# Mutations in a minibinder against a DUF3263 domain-containing protein

The target was a DUF3263 domain-containing protein from Microbacteriaceae.

Target sequence: MTDLLSDREREILEFEARRPGHSSAKEEAIRGELQLTPARYYQLLDRVIDTKQALAADPMLVRRLRRIRDDAAARRAGRTALSAG

Starting binder sequence: MSEKIARFLRELLEEVLDEPISDGAAAVLVRDVKSLSDDPASAGRVVQIMEEVGLSRAKLREVADRLADALLDAKKEGDSEFAAALKRIIDQIP

Predicted starting complex, target first:
């Protein structure tokens, strides 16, 4: 839903801005602060960064996360990524 | 073996969900798949992750059916470790 605002989506994006990367400590914080499992968090984050609202809120973070994701997907498909990252 | 199982599951889930599985969610899946041989609760957590990435009950049933087909193929090829892992996961799908 392109114009629908969600408190949970905002919380997820803001959490990622404060805690980039992946670690056991981050997973514990996800459970305690967001009341989400790590798998659910990452799946929702992947959807959030594709929204116009997220891009508008933090364009540098969103573009970086999209680039990292797309580059990893290209490597998984067995193809050399063409300077996308 | 755990990498083969995890790659197979990720590809299957992406087909059934018709949506990519995020790299972060896939990493969590790999971790629980690695525990299949030594933690009896791990198969249940693998199934829970399938729901957490967005599979409905109907799609979870589709996954079970496709895992059952893969189990038969693994048995025919003599891949007993792969077959055992699939069976443990199938047994946790309602």
């Amino acid at each position: 839903m392109t114009d629908l605002l969600s408190d949970r989506e905002r919380e997820i994006l803001e959490f990622e801005a404060r805690r980039p990367g992946h670690s056991s400590a981050k997973e514990e914080a996800i459970r305690g602060e967001l009341q989400l499992t790590p798998a659910r968090y990452y799946q929702l984050l992947d959807r959030v960064i594709d929204t116009k609202q997220a891009l508008a809120a933090d364009p540098m973070l969103v573009r970086r996360l999209r680039r990292i994701r797309d580059d990893a997907a290209a490597r998984r498909a067995g193809r050399t990524a063409l300077s996308a990252g | 073996m755990s990498e083969k199982i995890a790659r197979f599951l990720r590809e299957l889930l992406e087909e059934v969900l018709d949506e990519p599985i995020s790299d972060g969610a896939a990493a969590v899946l790999v971790r629980d798949v690695k525990s299949l041989s030594d933690d009896p609760a791990s198969a249940g957590r693998v199934v829970q992750i399938m729901e957490e990435v967005g599979l409905s009950r109907a799609k979870l049933r589709e996954v079970a059916d496709r895992l059952a087909d893969a189990l038969l193929d693994a048995k025919k090829e003599g891949d007993s470790e792969f077959a055992a892992a699939l069976k443990r996961i199938i047994d946790q799908i309602p």

Every structure and binding outcome described here was computed, and none came from an experiment.

1. The first variant combined D23N, in binder helix 2, with E52N, in helix 3, and it came out far behind the starting design in the prediction. Binder Asp23 had formed a salt bridge with target Arg76, while binder Glu52 had hydrogen-bonded to target Thr37 and, through its backbone, to target Arg40. With both carboxylates replaced by neutral amides, the binder could not be placed reliably on the target. Losing negative charge beside these arginines was a plausible cause, although the two mutations could not be judged separately. The starting sequence remained the working design.

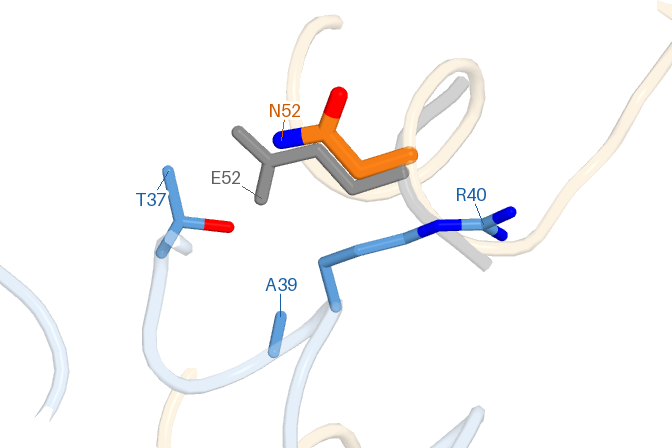
The E52N mutation is shown with target Thr37, Ala39 and Arg40, with the old side chain in gray, the new one in orange and target residues in blue. Only one of the repeated predictions is pictured each time, with dashes for its possible hydrogen bonds; the text counts only contacts that most of the models share.

2. With E52D alone, predicted affinity increased. Binder Asp52 kept the hydrogen bond and close contact with target Thr37, as well as the backbone hydrogen bond to target Arg40, and it now also nestled against target Ala39 and Arg40. Aspartate carries the same charge as glutamate on a side chain one methylene shorter, which probably allowed a closer fit at the start of this target helix. E52D entered the working design.

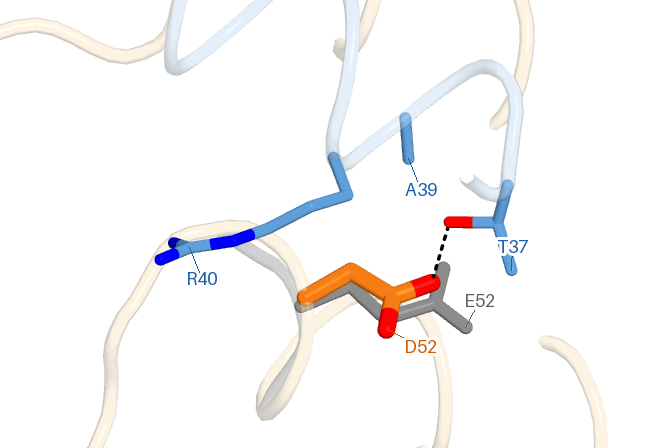
The E52D mutation is shown with target Thr37, Ala39 and Arg40.

3. The mutation D69E, in binder helix 4, left predicted affinity essentially unchanged. Neither aspartate nor glutamate made a lasting contact with the target from this position, so the extra length apparently had nothing to act on. The working design kept Asp69.

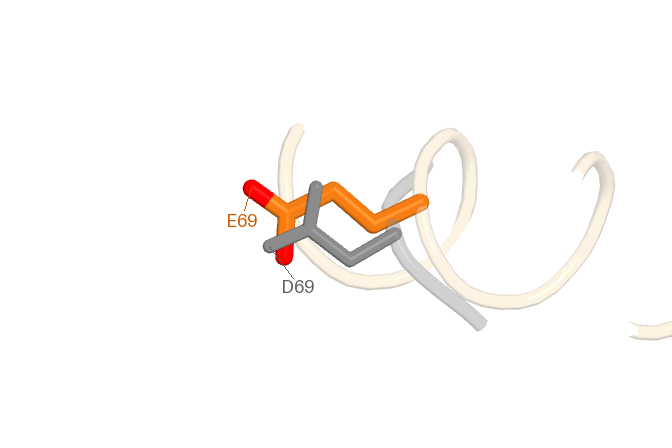
The D69E mutation is shown, with no target residue near enough to draw.

4. Together, D52E and R61K were predicted to destabilize the complex. Restoring glutamate at binder position 52 preserved the hydrogen bonds but gave up the snug fit against target Ala39 and Arg40. Binder position 61, in helix 4, did not engage the target as either arginine or lysine. Because variant 2 had isolated the opposite exchange at position 52, the reversal was the likelier cause. Neither mutation was kept.

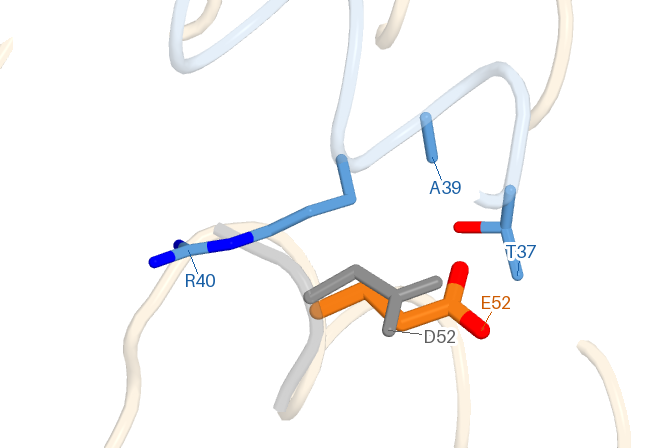
The D52E mutation is shown with target Thr37, Ala39 and Arg40.

5. The variant carrying G24V, in binder helix 2, fell far behind the working design in the prediction. Binder Gly24 had only grazed target His22 and Tyr42, yet with valine there, no dependable binding arrangement emerged. Glycine lets a helix approach another surface very closely, and a branched side chain probably did not fit in the space available. Gly24 was retained.

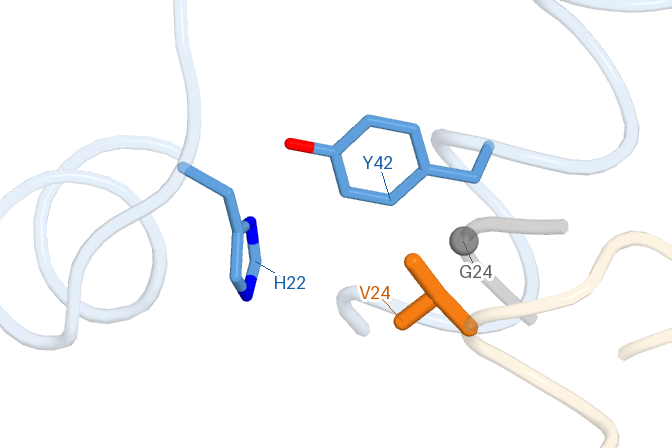
The G24V mutation is shown with target His22 and Tyr42.

6. The next variant paired L12N, in binder helix 1, with S22A, in the loop before helix 2, and it came out ahead in the prediction. Binder Ser22 had hydrogen-bonded to the backbone of target Tyr42. Alanine lost that bond but still rested against target Tyr42 and Asp46, kept its backbone hydrogen bond to target Gln43, and gained close contact with that glutamine. A small nonpolar group may have suited this spot better than a hydroxyl. Binder position 12 had no persistent target contact before or after, but an indirect contribution could not be excluded. Both mutations were carried forward.

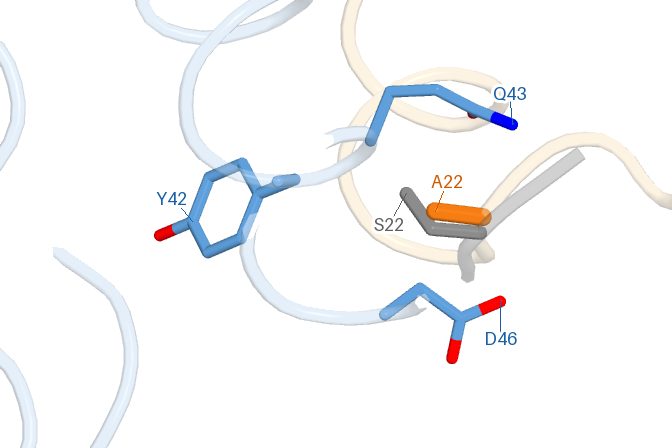
The S22A mutation is shown with target Tyr42, Gln43 and Asp46.

7. When P20H, in the same loop, was combined with V53Y, in helix 3, predicted affinity decreased sharply. The backbone of binder Pro20 had hydrogen-bonded to target Gln43. Binder Val53 had leaned on that same glutamine and made a backbone hydrogen bond to target Arg47. The variant had no well-defined position on the target. Removing proline may have loosened the loop, or the tyrosine ring may have crowded the target helix. Both mutations were discarded.

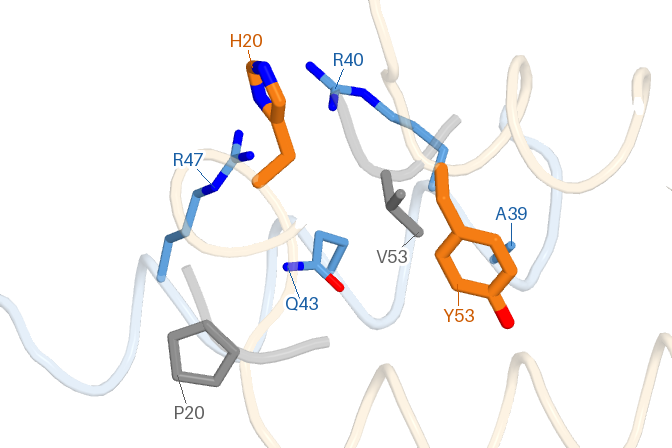
The V53Y and P20H mutations are shown with target Ala39, Arg40, Gln43 and Arg47.

8. Two mutations in binder helix 2, G24Y and R31L, were predicted to destabilize the complex greatly. Binder Gly24 had lightly brushed target Tyr42, and binder Arg31 had formed a salt bridge with target Glu27. No credible complex was obtained after the change. Bulk at position 24 had already fared badly with valine, and leucine could not replace the charge pair, so either mutation might have been responsible. The working design was unchanged.

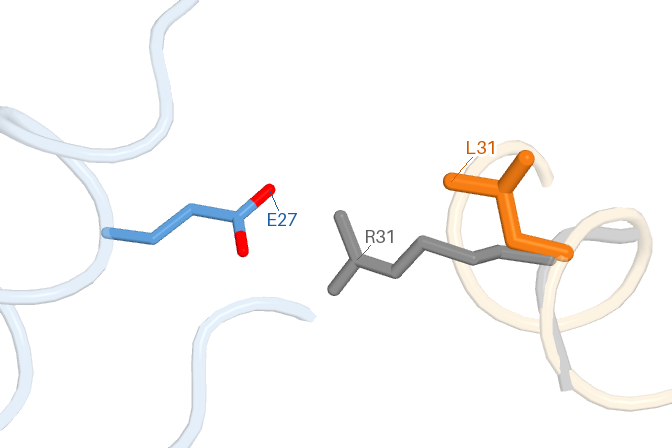
The binder's R31L mutation is shown with target Glu27.

9. The single mutation D52P put the variant far behind in the prediction. Binder Asp52 had fitted against target Thr37, Ala39 and Arg40, whereas the proline variant could not be positioned with any certainty. Proline has no side-chain group to hydrogen-bond with the threonine, and it also lacks the amide hydrogen that a helix normally uses, so it may have distorted helix 3. Asp52 stayed.

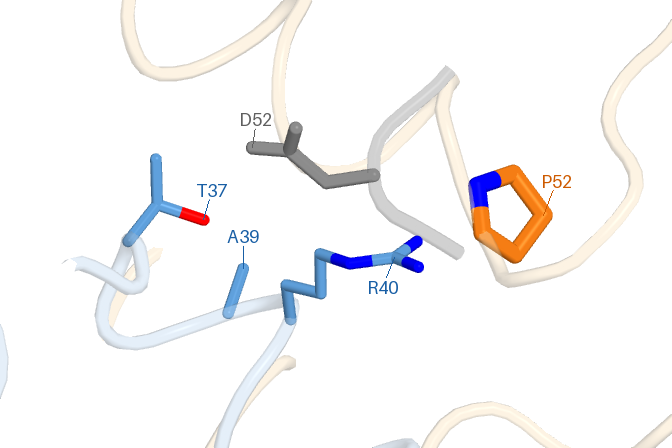
The D52P mutation is shown with target Thr37, Ala39 and Arg40.

10. With D23N on its own, predicted affinity decreased steeply. Binder Asp23 had been paired with target Arg76, and the asparagine variant found no reliable binding mode. Because asparagine is nearly the same size as aspartate, the result pointed to the negative charge as the important feature. It also showed that D23N could have sufficed to explain variant 1. The working design kept Asp23.

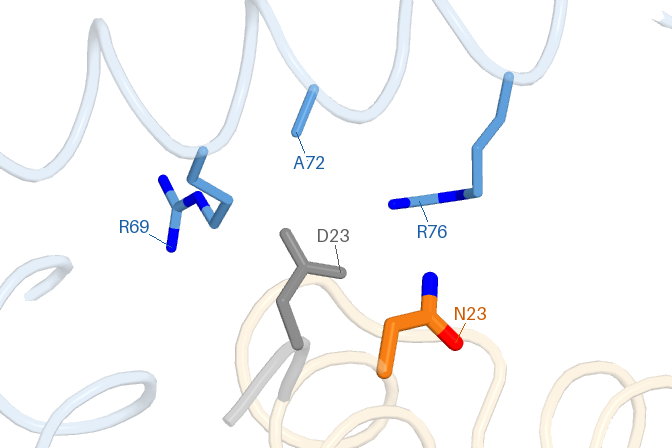
The D23N mutation is shown with target Arg69, Ala72 and Arg76.

11. The loop mutation E19D was predicted to destabilize the complex severely. Binder Glu19 had made a hydrogen bond to target Gln43 and a salt bridge with target Arg47, and with aspartate the binder's placement became uncertain. The charge was the same, so the shorter side chain probably could not reach these partners. The exchange that had been favorable at position 52 thus did not transfer to this site, and Glu19 was retained.

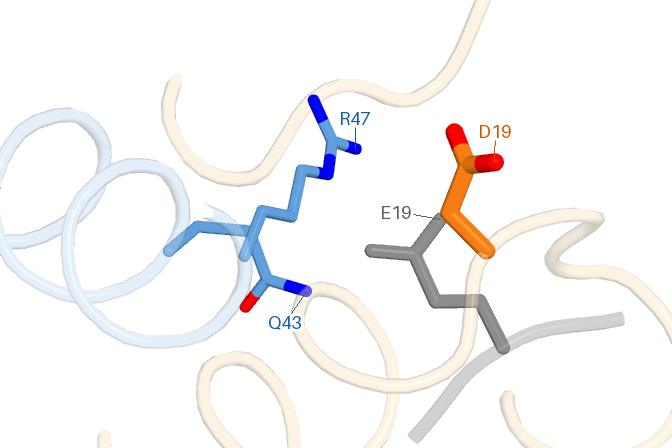
The E19D mutation is shown with target Gln43 and Arg47.

12. The N12I variant came out about level with the working design in the prediction. Neither the polar asparagine nor the hydrophobic isoleucine held a consistent target contact from binder helix 1, which fitted the position's tolerance at this stage. Asn12 remained in place.

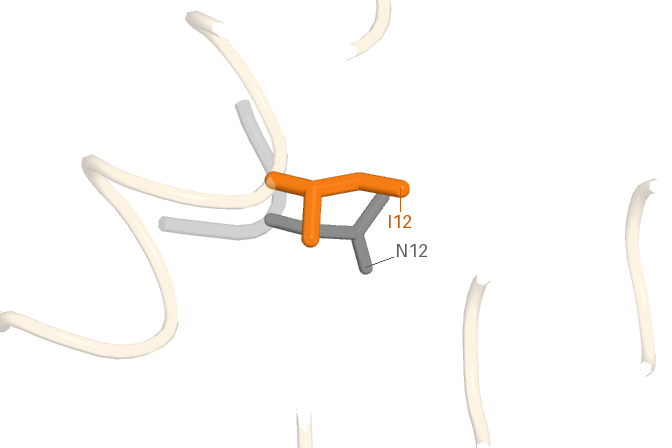
The N12I mutation is shown, with no target residue near enough to draw.

13. The combination of V33I, in binder helix 2, and V46I, in helix 3, was predicted to stabilize the complex. Neither position steadily touched the target before or after, but the binder shifted on the target surface. In helix 1, binder Phe8 came to lie against target Arg31, binder Glu11 formed a salt bridge with that arginine, and binder Asn12 hydrogen-bonded to the backbone of target Ala39. Binder Arg10 no longer sat close to the like charge of target Arg76. In exchange, binder Ala22 lost contact with target Tyr42, and binder Ile49 with target Ala39. The larger isoleucines may have adjusted how the binder's helices fitted together, although their individual roles were not resolved. Both joined the working design.

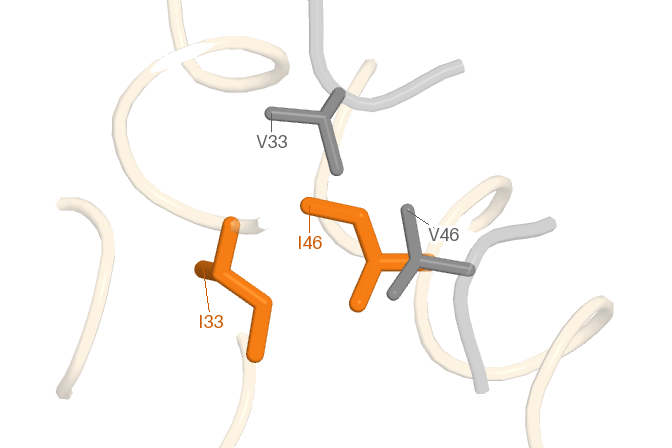
The V33I and V46I mutations are shown, with no target residue near enough to draw.

14. Introducing E15T, in helix 1, together with E19Q, in the loop, produced a large decrease in predicted affinity. Binder Glu15 had lain across target Ala39 and Arg40, while binder Glu19 had touched target Gln43 and formed the salt bridge with target Arg47. No trustworthy bound arrangement remained. Removing two negative charges beside target arginines was a likely explanation, but the share of each mutation was unknown. Both glutamates were kept.

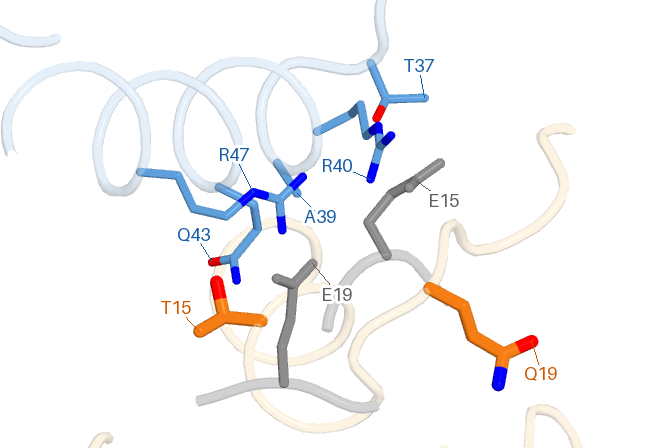
The E19Q and E15T mutations are shown with target Thr37, Ala39, Arg40, Gln43 and Arg47.

15. A variant with D23E and D69E came out far behind in the prediction. Both binder aspartates had met target Arg76, Asp23 through its salt bridge and Asp69 by resting against it. With the longer side chains, the complex was poorly defined despite the unchanged charge. D69E had been neutral in variant 3, which cast suspicion on D23E, but position 69 had since acquired a target contact and could not be cleared. Neither mutation was adopted.

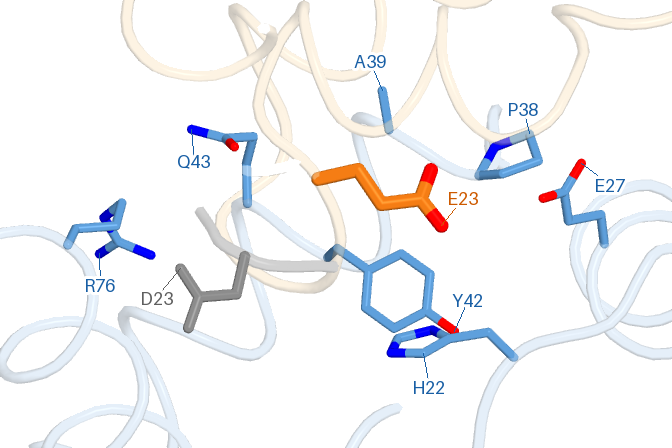
The D23E mutation is shown with target residues including His22, Glu27, Tyr42 and Arg76.

16. With F8I, in binder helix 1, and A68I, in helix 4, predicted affinity decreased. Binder Phe8 had lain against target Arg31, a contact that isoleucine did not maintain, and binder position 68 engaged the target in neither form. The binder shifted, so that its Glu11 lost the salt bridge with target Arg31 and its Asn12 parted from target Ala39. Binder Ala22 regained target Tyr42, but binder Arg10 returned to the positive charge of target Arg76. A flat aromatic ring suits an arginine side chain and may have helped hold helix 1 in place, although added bulk at position 68 could also have caused the shift. Both mutations were rejected.

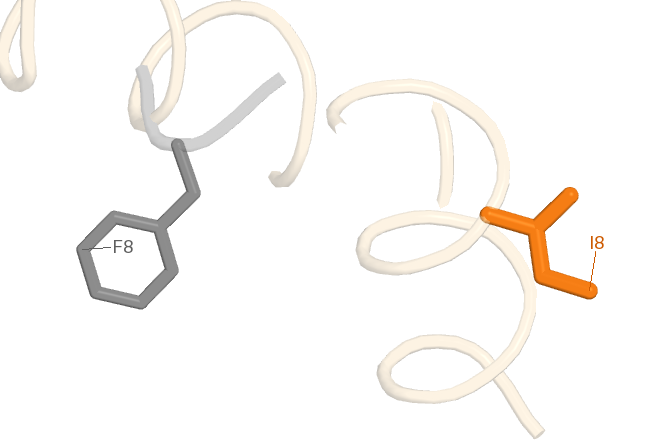
The F8I mutation is shown, with no target residue near enough to draw.

The best design overall was variant 13, which carried L12N, S22A, V33I, V46I and E52D. It came out far ahead of the starting design in the prediction, and its interface was modelled with confidence.

Final binder sequence: MSEKIARFLRENLEEVLDEPIADGAAAVLVRDIKSLSDDPASAGRIVQIMEDVGLSRAKLREVADRLADALLDAKKEGDSEFAAALKRIIDQIP

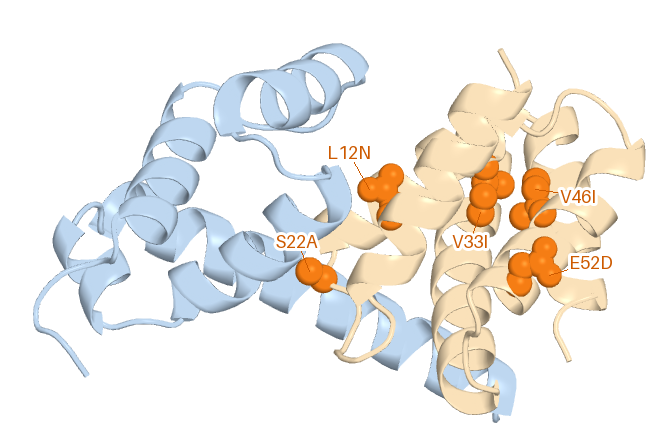
The whole final complex is shown with the target in pale blue, the binder in pale orange and the side chains that differ from the start as orange spheres.

The predictions favored a binder that met this target's arginines with acidic side chains of suitable length. The clearest cases were binder Asp23, whose charge appeared necessary opposite target Arg76, and binder Glu19, whose reach appeared necessary opposite target Arg47. Binder Glu11 and Phe8 jointly engaged target Arg31, and binder Arg31 supplied the complementary charge for target Glu27, although none of these three binder residues was tested alone.

Around target Ala39 to Asp46, the predictions favored a close fit. Binder Pro20 and Ala22 offered backbone hydrogen bonds to target Gln43, flanked by the binder's small nonpolar Val16, Ala25 and Val28 and its polar Asn12 and Glu15. Glycine was preferred at binder position 24. Aspartate was the best residue tried at position 52, although it was not among the contacts of the final complex, and the isoleucine pair at positions 33 and 46 seemed to help indirectly.

The changes to avoid, according to the predictions, were neutralizing binder Asp23, shortening Glu19, adding bulk at Gly24 and placing proline at position 52. Paired mutations also suggested caution about lengthening Asp23, neutralizing Glu15 and Glu19, putting large rings at positions 20 and 53, and any change that drew helix 1 away from target Arg31.